Designing a minibinder against ribosome modulation factor

The site on ribosome modulation factor from Saccharophagus degradans poses a mixed chemical problem. Its helices display aromatic rings among both acidic and basic side chains, so a binder faces a surface that is partly greasy and partly charged, and the charge changes sign from place to place.

The target sequence is: MKRQKRDHTSRAFTRGYQAGVEGRSRSLCPHSTGEIKQSWLTGWREGREDHWNGFNTLAQVQRISNIS

The starting binder, 83 residues long, is: SIEAEIIAFVARATAVLASGSPEEIRRMLRETEAFLRKIERALIAHAEADDDDEDERLILEIGRRIYERHRRRLRLKLAAMEQ

Predicted starting complex, target first:
């Protein structure tokens, strides 16, 4: 498929990941219930894993620069 | 969608890491490698496109990192079980 519209569940996953990799609290989830909340929390957990390993958007860029 | 695939993968990989047999881990590794190949091709296509979708590229990069981390965990678990 060339291009597809993203639904709210898809955006929730990405936003959760960004919050997690930045080290932000799970309590910042803006969703109360349902599949959209589960998607946000799944993303958050995966991002938290990368944060714990020293990654985030800025740290990933800096880490690549520092390694070279 | 790519996000739905990642979410389903994470759930399955987590279950396999918790209680999977060596055969289940090997199967999961083959699936992970296939997804990584698919993601890498999609990232190349985005780099060549005139109309690059930054949002899609971001989710592909996130997916690659997630798949690579779970691949490493699956490999370590399989190695430990075969010792």
């Amino acid at each position: 498929m060339k291009r597809q519209k993203r639904d709210h569940t898809s955006r929730a996953f990405t936003r959760g990941y960004q919050a997690g990799v930045e080290g932000r609290s799970r309590s910042l989830c803006p969703h109360s219930t349902g599949e959209i909340k589960q998607s946000w929390l799944t993303g958050w957990r995966e991002g938290r894993e990368d944060h714990w390993n020293g990654f985030n958007t800025l740290a990933q860029v800096q880490r690549i620069s520092n390694i070279s | 969608s790519i996000e739905a695939e990642i979410i389903a993968f994470v759930a399955r990989a987590t279950a396999v890491l918790a209680s999977g047999s060596p055969e289940e881990i090997r199967r999961m590794l083959r699936e992970t490698e296939a997804f990584l190949r698919k993601i890498e091709r999609a990232l190349i296509a985005h780099a060549e496109a005139d109309d690059d979708d930054e949002d899609e590229r971001l989710i592909l990069e996130i997916g690659r990192r997630i798949y690579e981390r779970h691949r490493r965990r699956l490999r370590l678990k399989l190695a430990a079980m075969e010792q």

The binder meets the target with its first and third helices. Every structure and outcome here comes from computation, and none has been measured. Each trial makes one or more replacements in the reference, the best design so far, and a variant that scores above it becomes the new reference.

1. We begin with binder Ile62 to Gln, in the third helix, where isoleucine rests against target Thr14 and Tyr17. The variant scores below the reference. It has no reliable placement on the target, so we can only infer that a polar amide is a poor substitute for hydrocarbon beside the tyrosine ring.

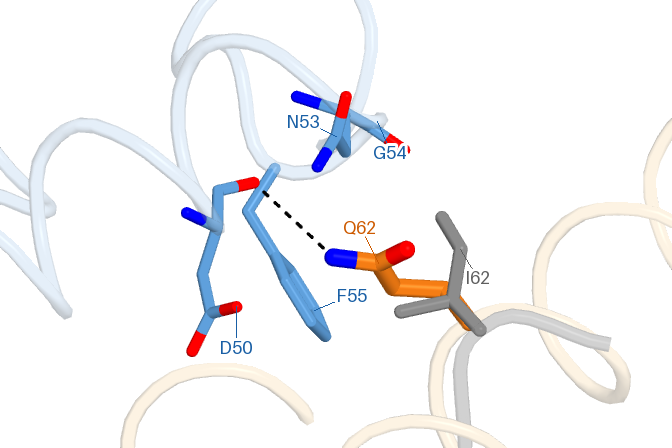
Ile62 to Gln, with the old binder laid onto the new pose, shows the old side chain in gray, the new in orange, and target Asp50, Asn53, Gly54 and Phe55 in blue. These views use one predicted model apiece and draw its polar contacts as dashes; the discussion ignores those that don't recur across predictions.

2. Binder Glu56 to Asp shortens a third-helix acid that just grazes target Arg6. This probably scores below the reference. The aspartate has no lasting contact, and the binder shifts, pairing its Asp55 with target Arg6. Aspartate's lower helix propensity may be the cost.

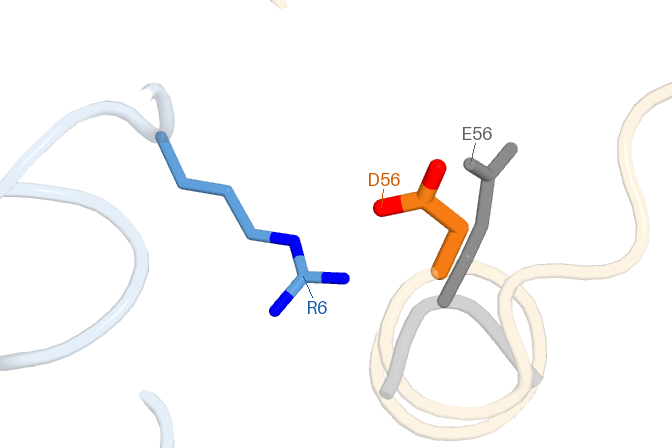
Glu56 to Asp is shown with target Arg6.

3. Next come binder Val10 to Ile and Ile59 to Ala. The valine, in the first helix, touches target Glu46, while the isoleucine, in the third, touches target Phe13. The pair scores above the reference, and both are carried forward. Binder Ile10 now reaches Phe13 as well as Glu46, and Ala59 makes no steady contact. The ring may be better covered from the first helix, though neither replacement is tested alone.

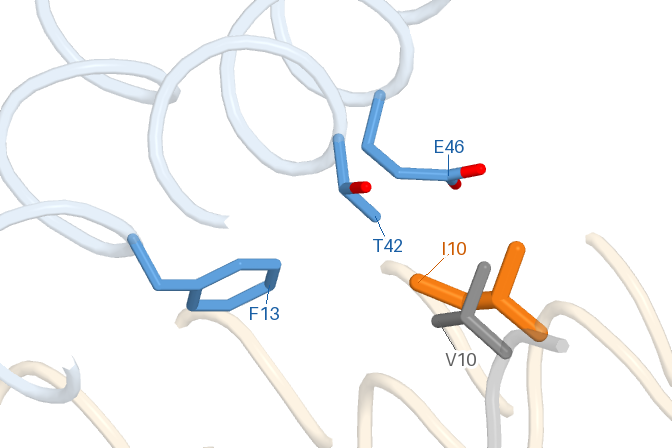
Val10 to Ile is shown with target Phe13, Thr42 and Glu46.

4. Binder Glu3 to Pro comes with Ile62 to Ala. The glutamate, early in the first helix, forms a salt bridge with target Arg6 and touches Ser10 and Phe13; the isoleucine lies on target Thr14 and Tyr17. The result scores far below the reference. The binder sits differently, with Pro3 on target Val61 and Ala62 on target Gly54, suggesting that the lost contacts helped set its orientation.

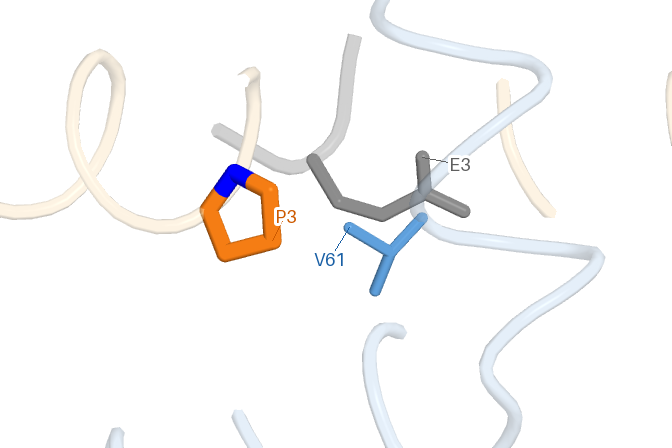
Glu3 to Pro is shown with target Val61, the old binder laid onto the new pose.

5. This trial makes binder Ile7 to Trp and Arg69 to Lys. Ile7, in the first helix, touches target Phe13. Arg69, in the third, pairs with target Glu46 and Asp50, hydrogen-bonds to the Glu46 backbone and leans on Glu49. Together they score below the reference. Lysine keeps the acid partners and adds a bridge to Glu49, but tryptophan leaves Phe13 for target Glu35, Gln38 and Ser39. Uncovering the ring may be the cost, although the lysine could share the blame.

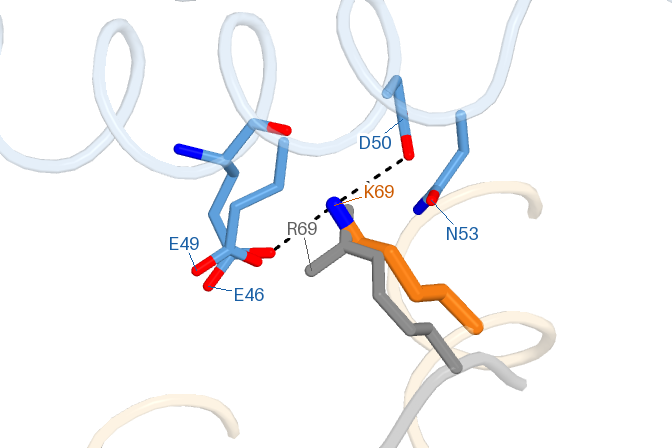
Arg69 to Lys is shown with target Glu46, Glu49, Asp50 and Asn53.

6. Binder Arg65 to Gly removes a third-helix side chain lying against target Asp50 and Phe55. It scores far below the reference. Glycine only brushes target Thr57, the pose moves, and binder Glu3 loses its bridge to target Arg6. Lost packing and a more flexible helix are both plausible causes.

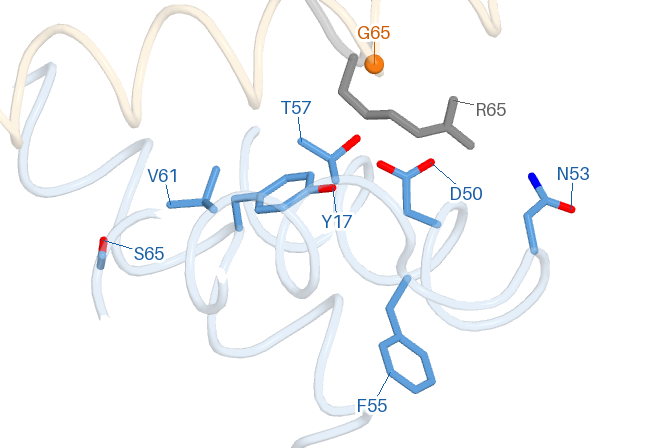
Arg65 to Gly is shown with target residues including Tyr17, Asp50, Phe55 and Thr57.

7. Binder Asp55 to Glu accompanies Arg65 to Pro. The aspartate, early in the third helix, touches target Arg6 and pairs with Arg11, while the arginine covers target Asp50 and Phe55. This design scores far below the reference. No dependable pose emerges. Proline lacks the backbone hydrogen that a helix needs, making it the likelier culprit.

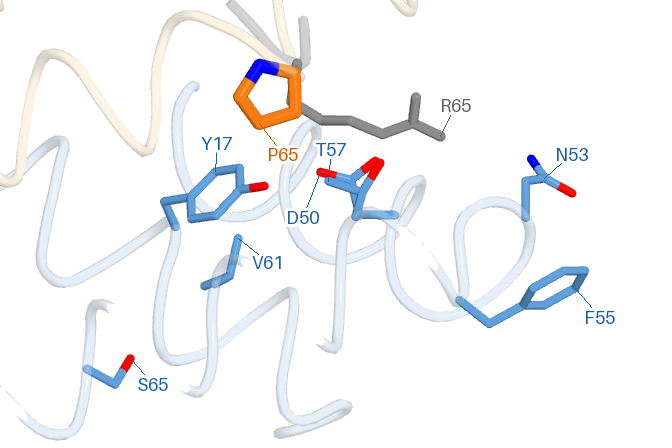
Arg65 to Pro is shown with target residues including Tyr17, Asp50 and Phe55.

8. In the binder's third helix, Ala59 to Gln joins His70 to Ala. The alanine has no regular partner, and the histidine lightly touches target Glu46. The combination scores far below the reference. Gln59 hydrogen-bonds to target Ser10 and Ala70 makes no steady contact, while binder Ile7 leaves target Phe13 and binder Glu3 loses its bridge to target Arg6. The first helix appears disturbed, but either replacement could be responsible.

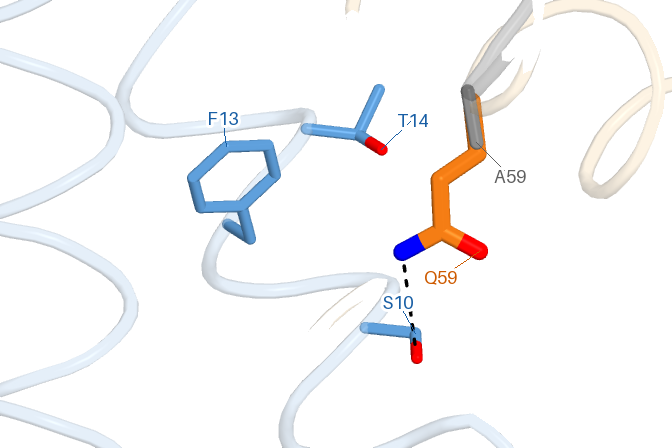
Ala59 to Gln is shown with target Ser10, Phe13 and Thr14.

9. Now consider binder Ile6 to Phe with Glu68 to His. Ile6 touches target Phe13 from the first helix, and Glu68, in the third, has no steady contact. The variant scores above the reference, and both replacements stay. Phe6 keeps the contact with Phe13, His68 reaches target Asn66 and Ile67, and binder Arg65 gains target Val61. Ring-to-ring packing, contact with the target's tail, or both may account for the gain.

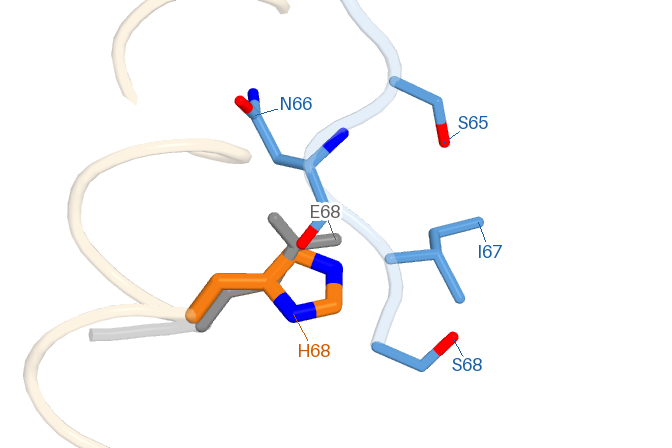
Glu68 to His is shown with target Ser65, Asn66, Ile67 and Ser68.

10. Binder Arg69 to Tyr changes the residue that bridges target Glu46 and Asp50 and rests on Glu49. It scores far below the reference. The binder cannot be placed with confidence, presumably because a neutral ring cannot stand in for a positive charge among these acids.

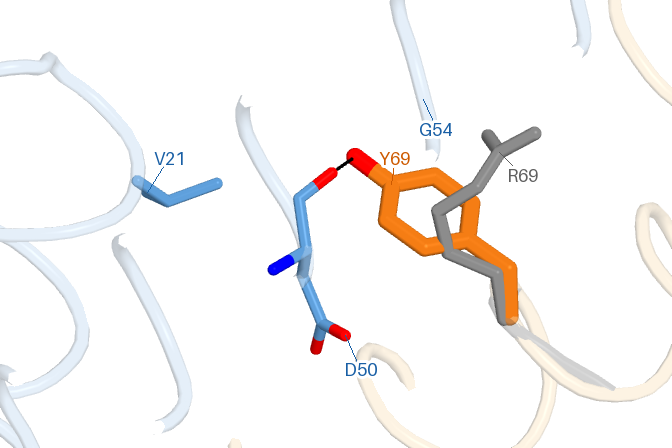
Arg69 to Tyr is shown with target Val21, Asp50 and Gly54, the old binder laid onto the new pose.

11. Binder His46 to Ala is paired with Ile62 to Ala. The histidine, in the second helix, has no steady target partner; the isoleucine touches target Thr14, Tyr17 and Leu58. The pair scores far below the reference. There is no trustworthy pose, but every variant lacking Ile62 has fallen, which suggests that its hydrophobic bulk matters.

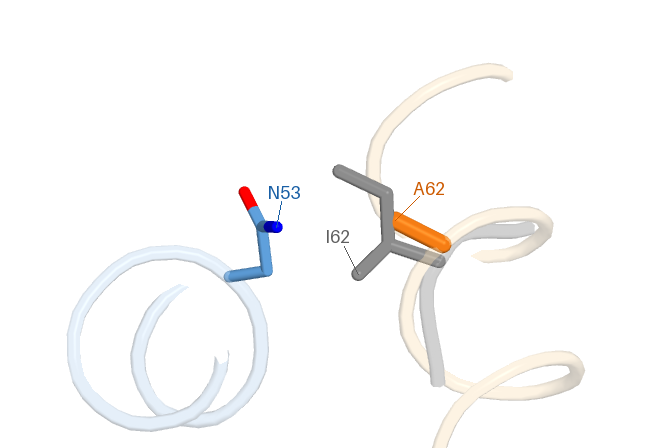
Ile62 to Ala is shown with target Asn53, the old binder laid onto the new pose.

12. Here binder Glu3 to Pro meets Asp55 to Glu. In this reference, Glu3 lies on target Ser10 and Phe13, and Asp55 pairs with target Arg11. The design scores below the reference. Proline retains only Ser10, while the longer acid keeps its bridge. Reduced cover of Phe13 may explain the drop, though the two effects are not separated.

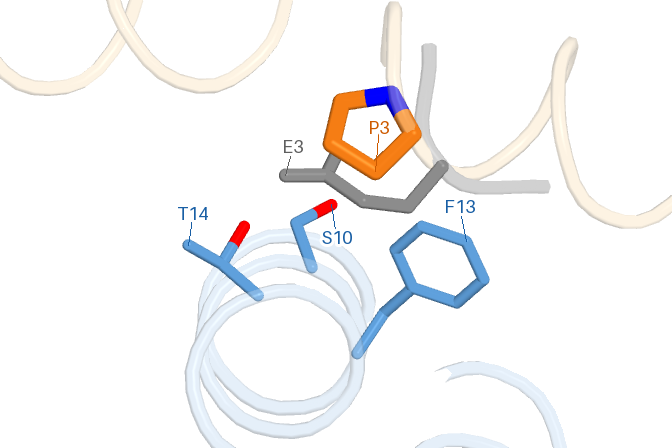
Glu3 to Pro is shown with target Ser10, Phe13 and Thr14.

13. Binder Asp55 to Glu now comes with Arg65 to Ala. The aspartate pairs with target Arg11; the arginine pairs with target Asp50 and touches Phe55 and Val61. This scores below the reference. In a shifted pose, Glu55 bridges both target Arg11 and Arg15, but Ala65 only skims target Tyr17, Asp50 and Ile67. The extra bridge apparently cannot make up for the arginine. Alanine suits a helix, perhaps explaining a milder fall than with glycine or proline.

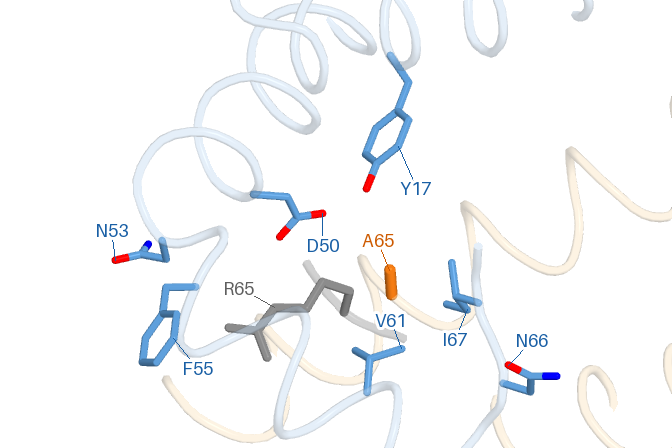
Arg65 to Ala is shown with target residues including Tyr17, Asp50, Phe55 and Ile67.

14. We turn to binder Glu3 to Phe and Glu61 to Asn. Glu3 touches target Ser10 and Phe13, and Glu61, in the third helix, hydrogen-bonds to target Gln62. The result scores far below the reference. The new ring spreads over target Asp7, Thr9, Ser10 and Phe13, but the pose shifts and binder Phe6 loses Phe13. Asn61 touches Gln62 without the hydrogen bond. The added contacts may come at the expense of better ones.

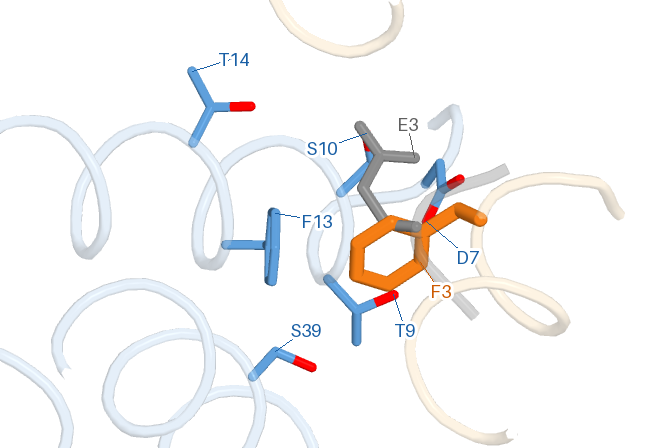
Glu3 to Phe is shown with target residues including Asp7, Thr9, Ser10 and Phe13.

15. Binder Arg64 to Lys alters a third-helix residue in glancing contact with target Val61, Gln62 and Ile64. The lysine variant scores below the reference. It grazes only Ile64, and as the pose moves, binder Glu61 loses target Gln62 and binder Leu58 loses target Leu58. The arginine's faint contacts do not readily explain that movement.

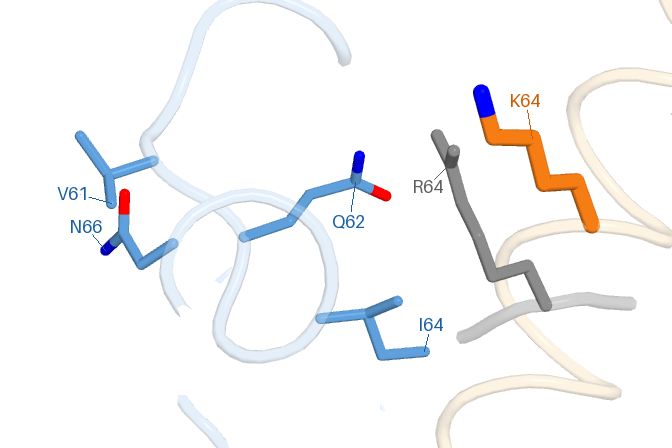
Arg64 to Lys is shown with target Val61, Gln62, Ile64 and Asn66.

16. Binder Asp50 to Pro, in a loop without steady target contact, accompanies Arg73 to Leu, at a third-helix position paired with target Glu49. Together they score below the reference. Proline gains no partner, and leucine settles on target Ile64 in a shifted pose. The lost salt bridge is a likely cost, though a stiffer loop could contribute.

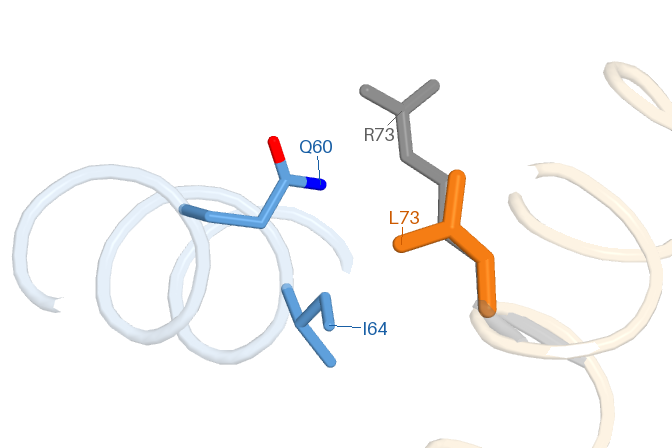
Arg73 to Leu is shown with target Gln60 and Ile64, the old binder laid onto the new pose.

17. Binder Asp55 to Ala removes the acid paired with target Arg11. It scores below the reference. Alanine has no lasting contact, while binder Asp53 and Glu56 pair with target Arg3 and Arg6, respectively. These bridges to a loop seem not to replace the one to the target's helix.

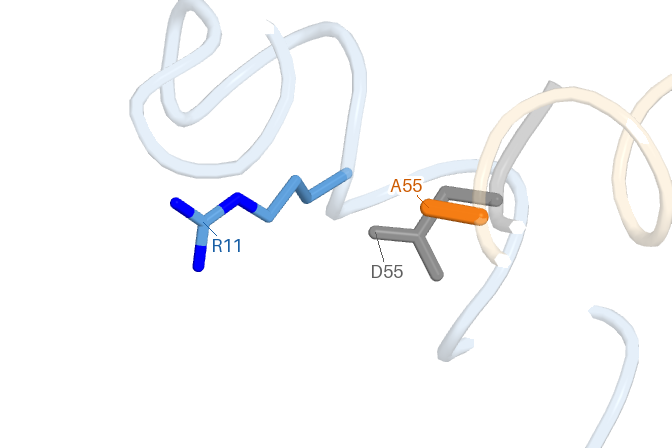
Asp55 to Ala is shown with target Arg11.

18. Binder Leu58 to Arg changes a third-helix residue resting on the target's own Leu58 and Gln62. This probably scores below the reference. Arginine hydrogen-bonds to target Gln18, the pose slides, and binder Glu61 and Ile62 lose target Gln62 and Leu58, respectively. A nonpolar side chain may help hold this patch together.

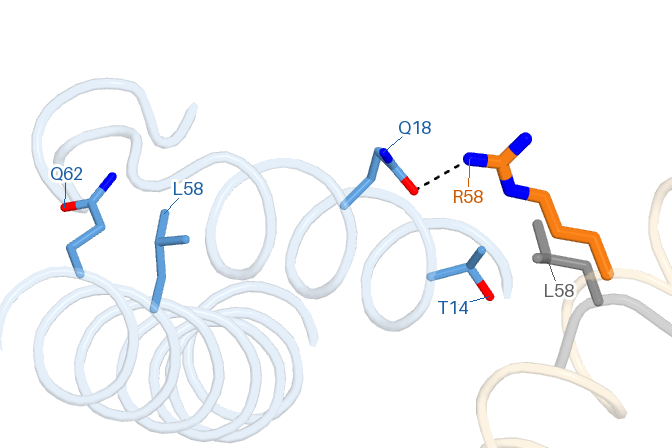
Leu58 to Arg is shown with target Thr14, Gln18, Leu58 and Gln62.

19. Binder Thr14 to Lys changes a first-helix residue with no steady target contact. It scores slightly above the reference and is kept. Lysine pairs with target Glu46, and binder Arg69 gains a bridge to target Glu49. The lysine also approaches target Arg45, whose like charge may limit the benefit.

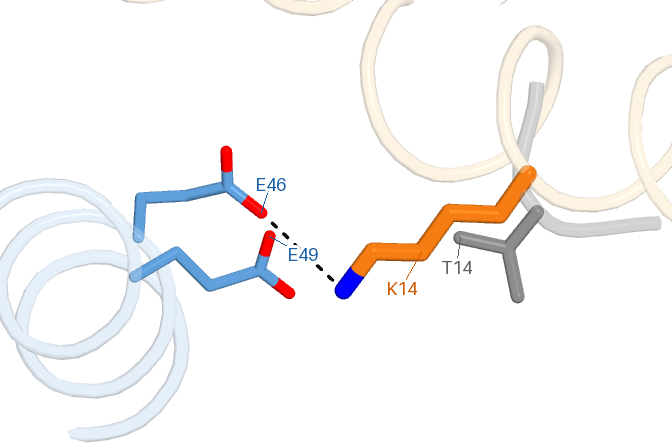
Thr14 to Lys is shown with target Glu46 and Glu49.

The best design is that of trial 19, carrying Ile6 to Phe, Val10 to Ile, Thr14 to Lys, Ile59 to Ala and Glu68 to His. It scores far above the start, and its interface is predicted with moderate confidence.

Its sequence is: SIEAEFIAFIARAKAVLASGSPEEIRRMLRETEAFLRKIERALIAHAEADDDDEDERLALEIGRRIYHRHRRRLRLKLAAMEQ

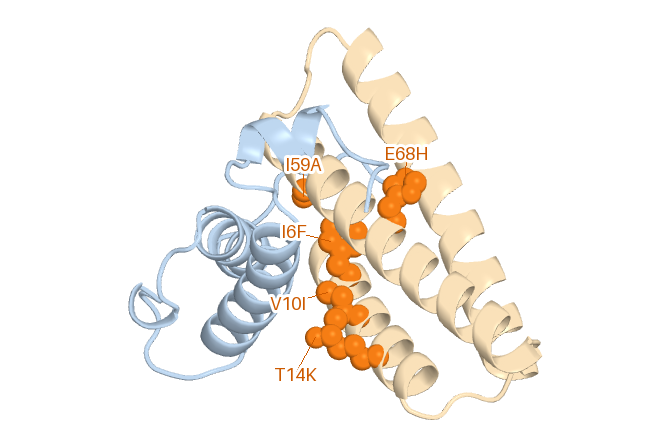
The final complex shows the target in pale blue and the binder in pale orange, with side chains that differ from the start as orange spheres.

What does this target want? The predictions favor a hydrophobic centre, with binder Phe6, Ile7, Ile10 and Ile66 around target Phe13, and binder Leu58 and Ile62 on the patch formed by target Thr14, Tyr17 and Leu58. Beside it they favor matched charges: an aspartate at binder position 55 for target Arg11, and long basic side chains at binder positions 14, 65, 69 and 73 for target Glu46, Glu49 and Asp50. Binder Glu61, Arg64 and His68 provide polar side chains that reach toward the target's tail.

The predictions disfavor making binder position 62 small or polar, removing the charge at 55 or 69, and putting glycine or proline at 65. Large rings at binder positions 3 and 7 also fare poorly, though they are tested only alongside other replacements. Even a conservative exchange can move the whole binder, so each new contact has to be weighed against those lost elsewhere.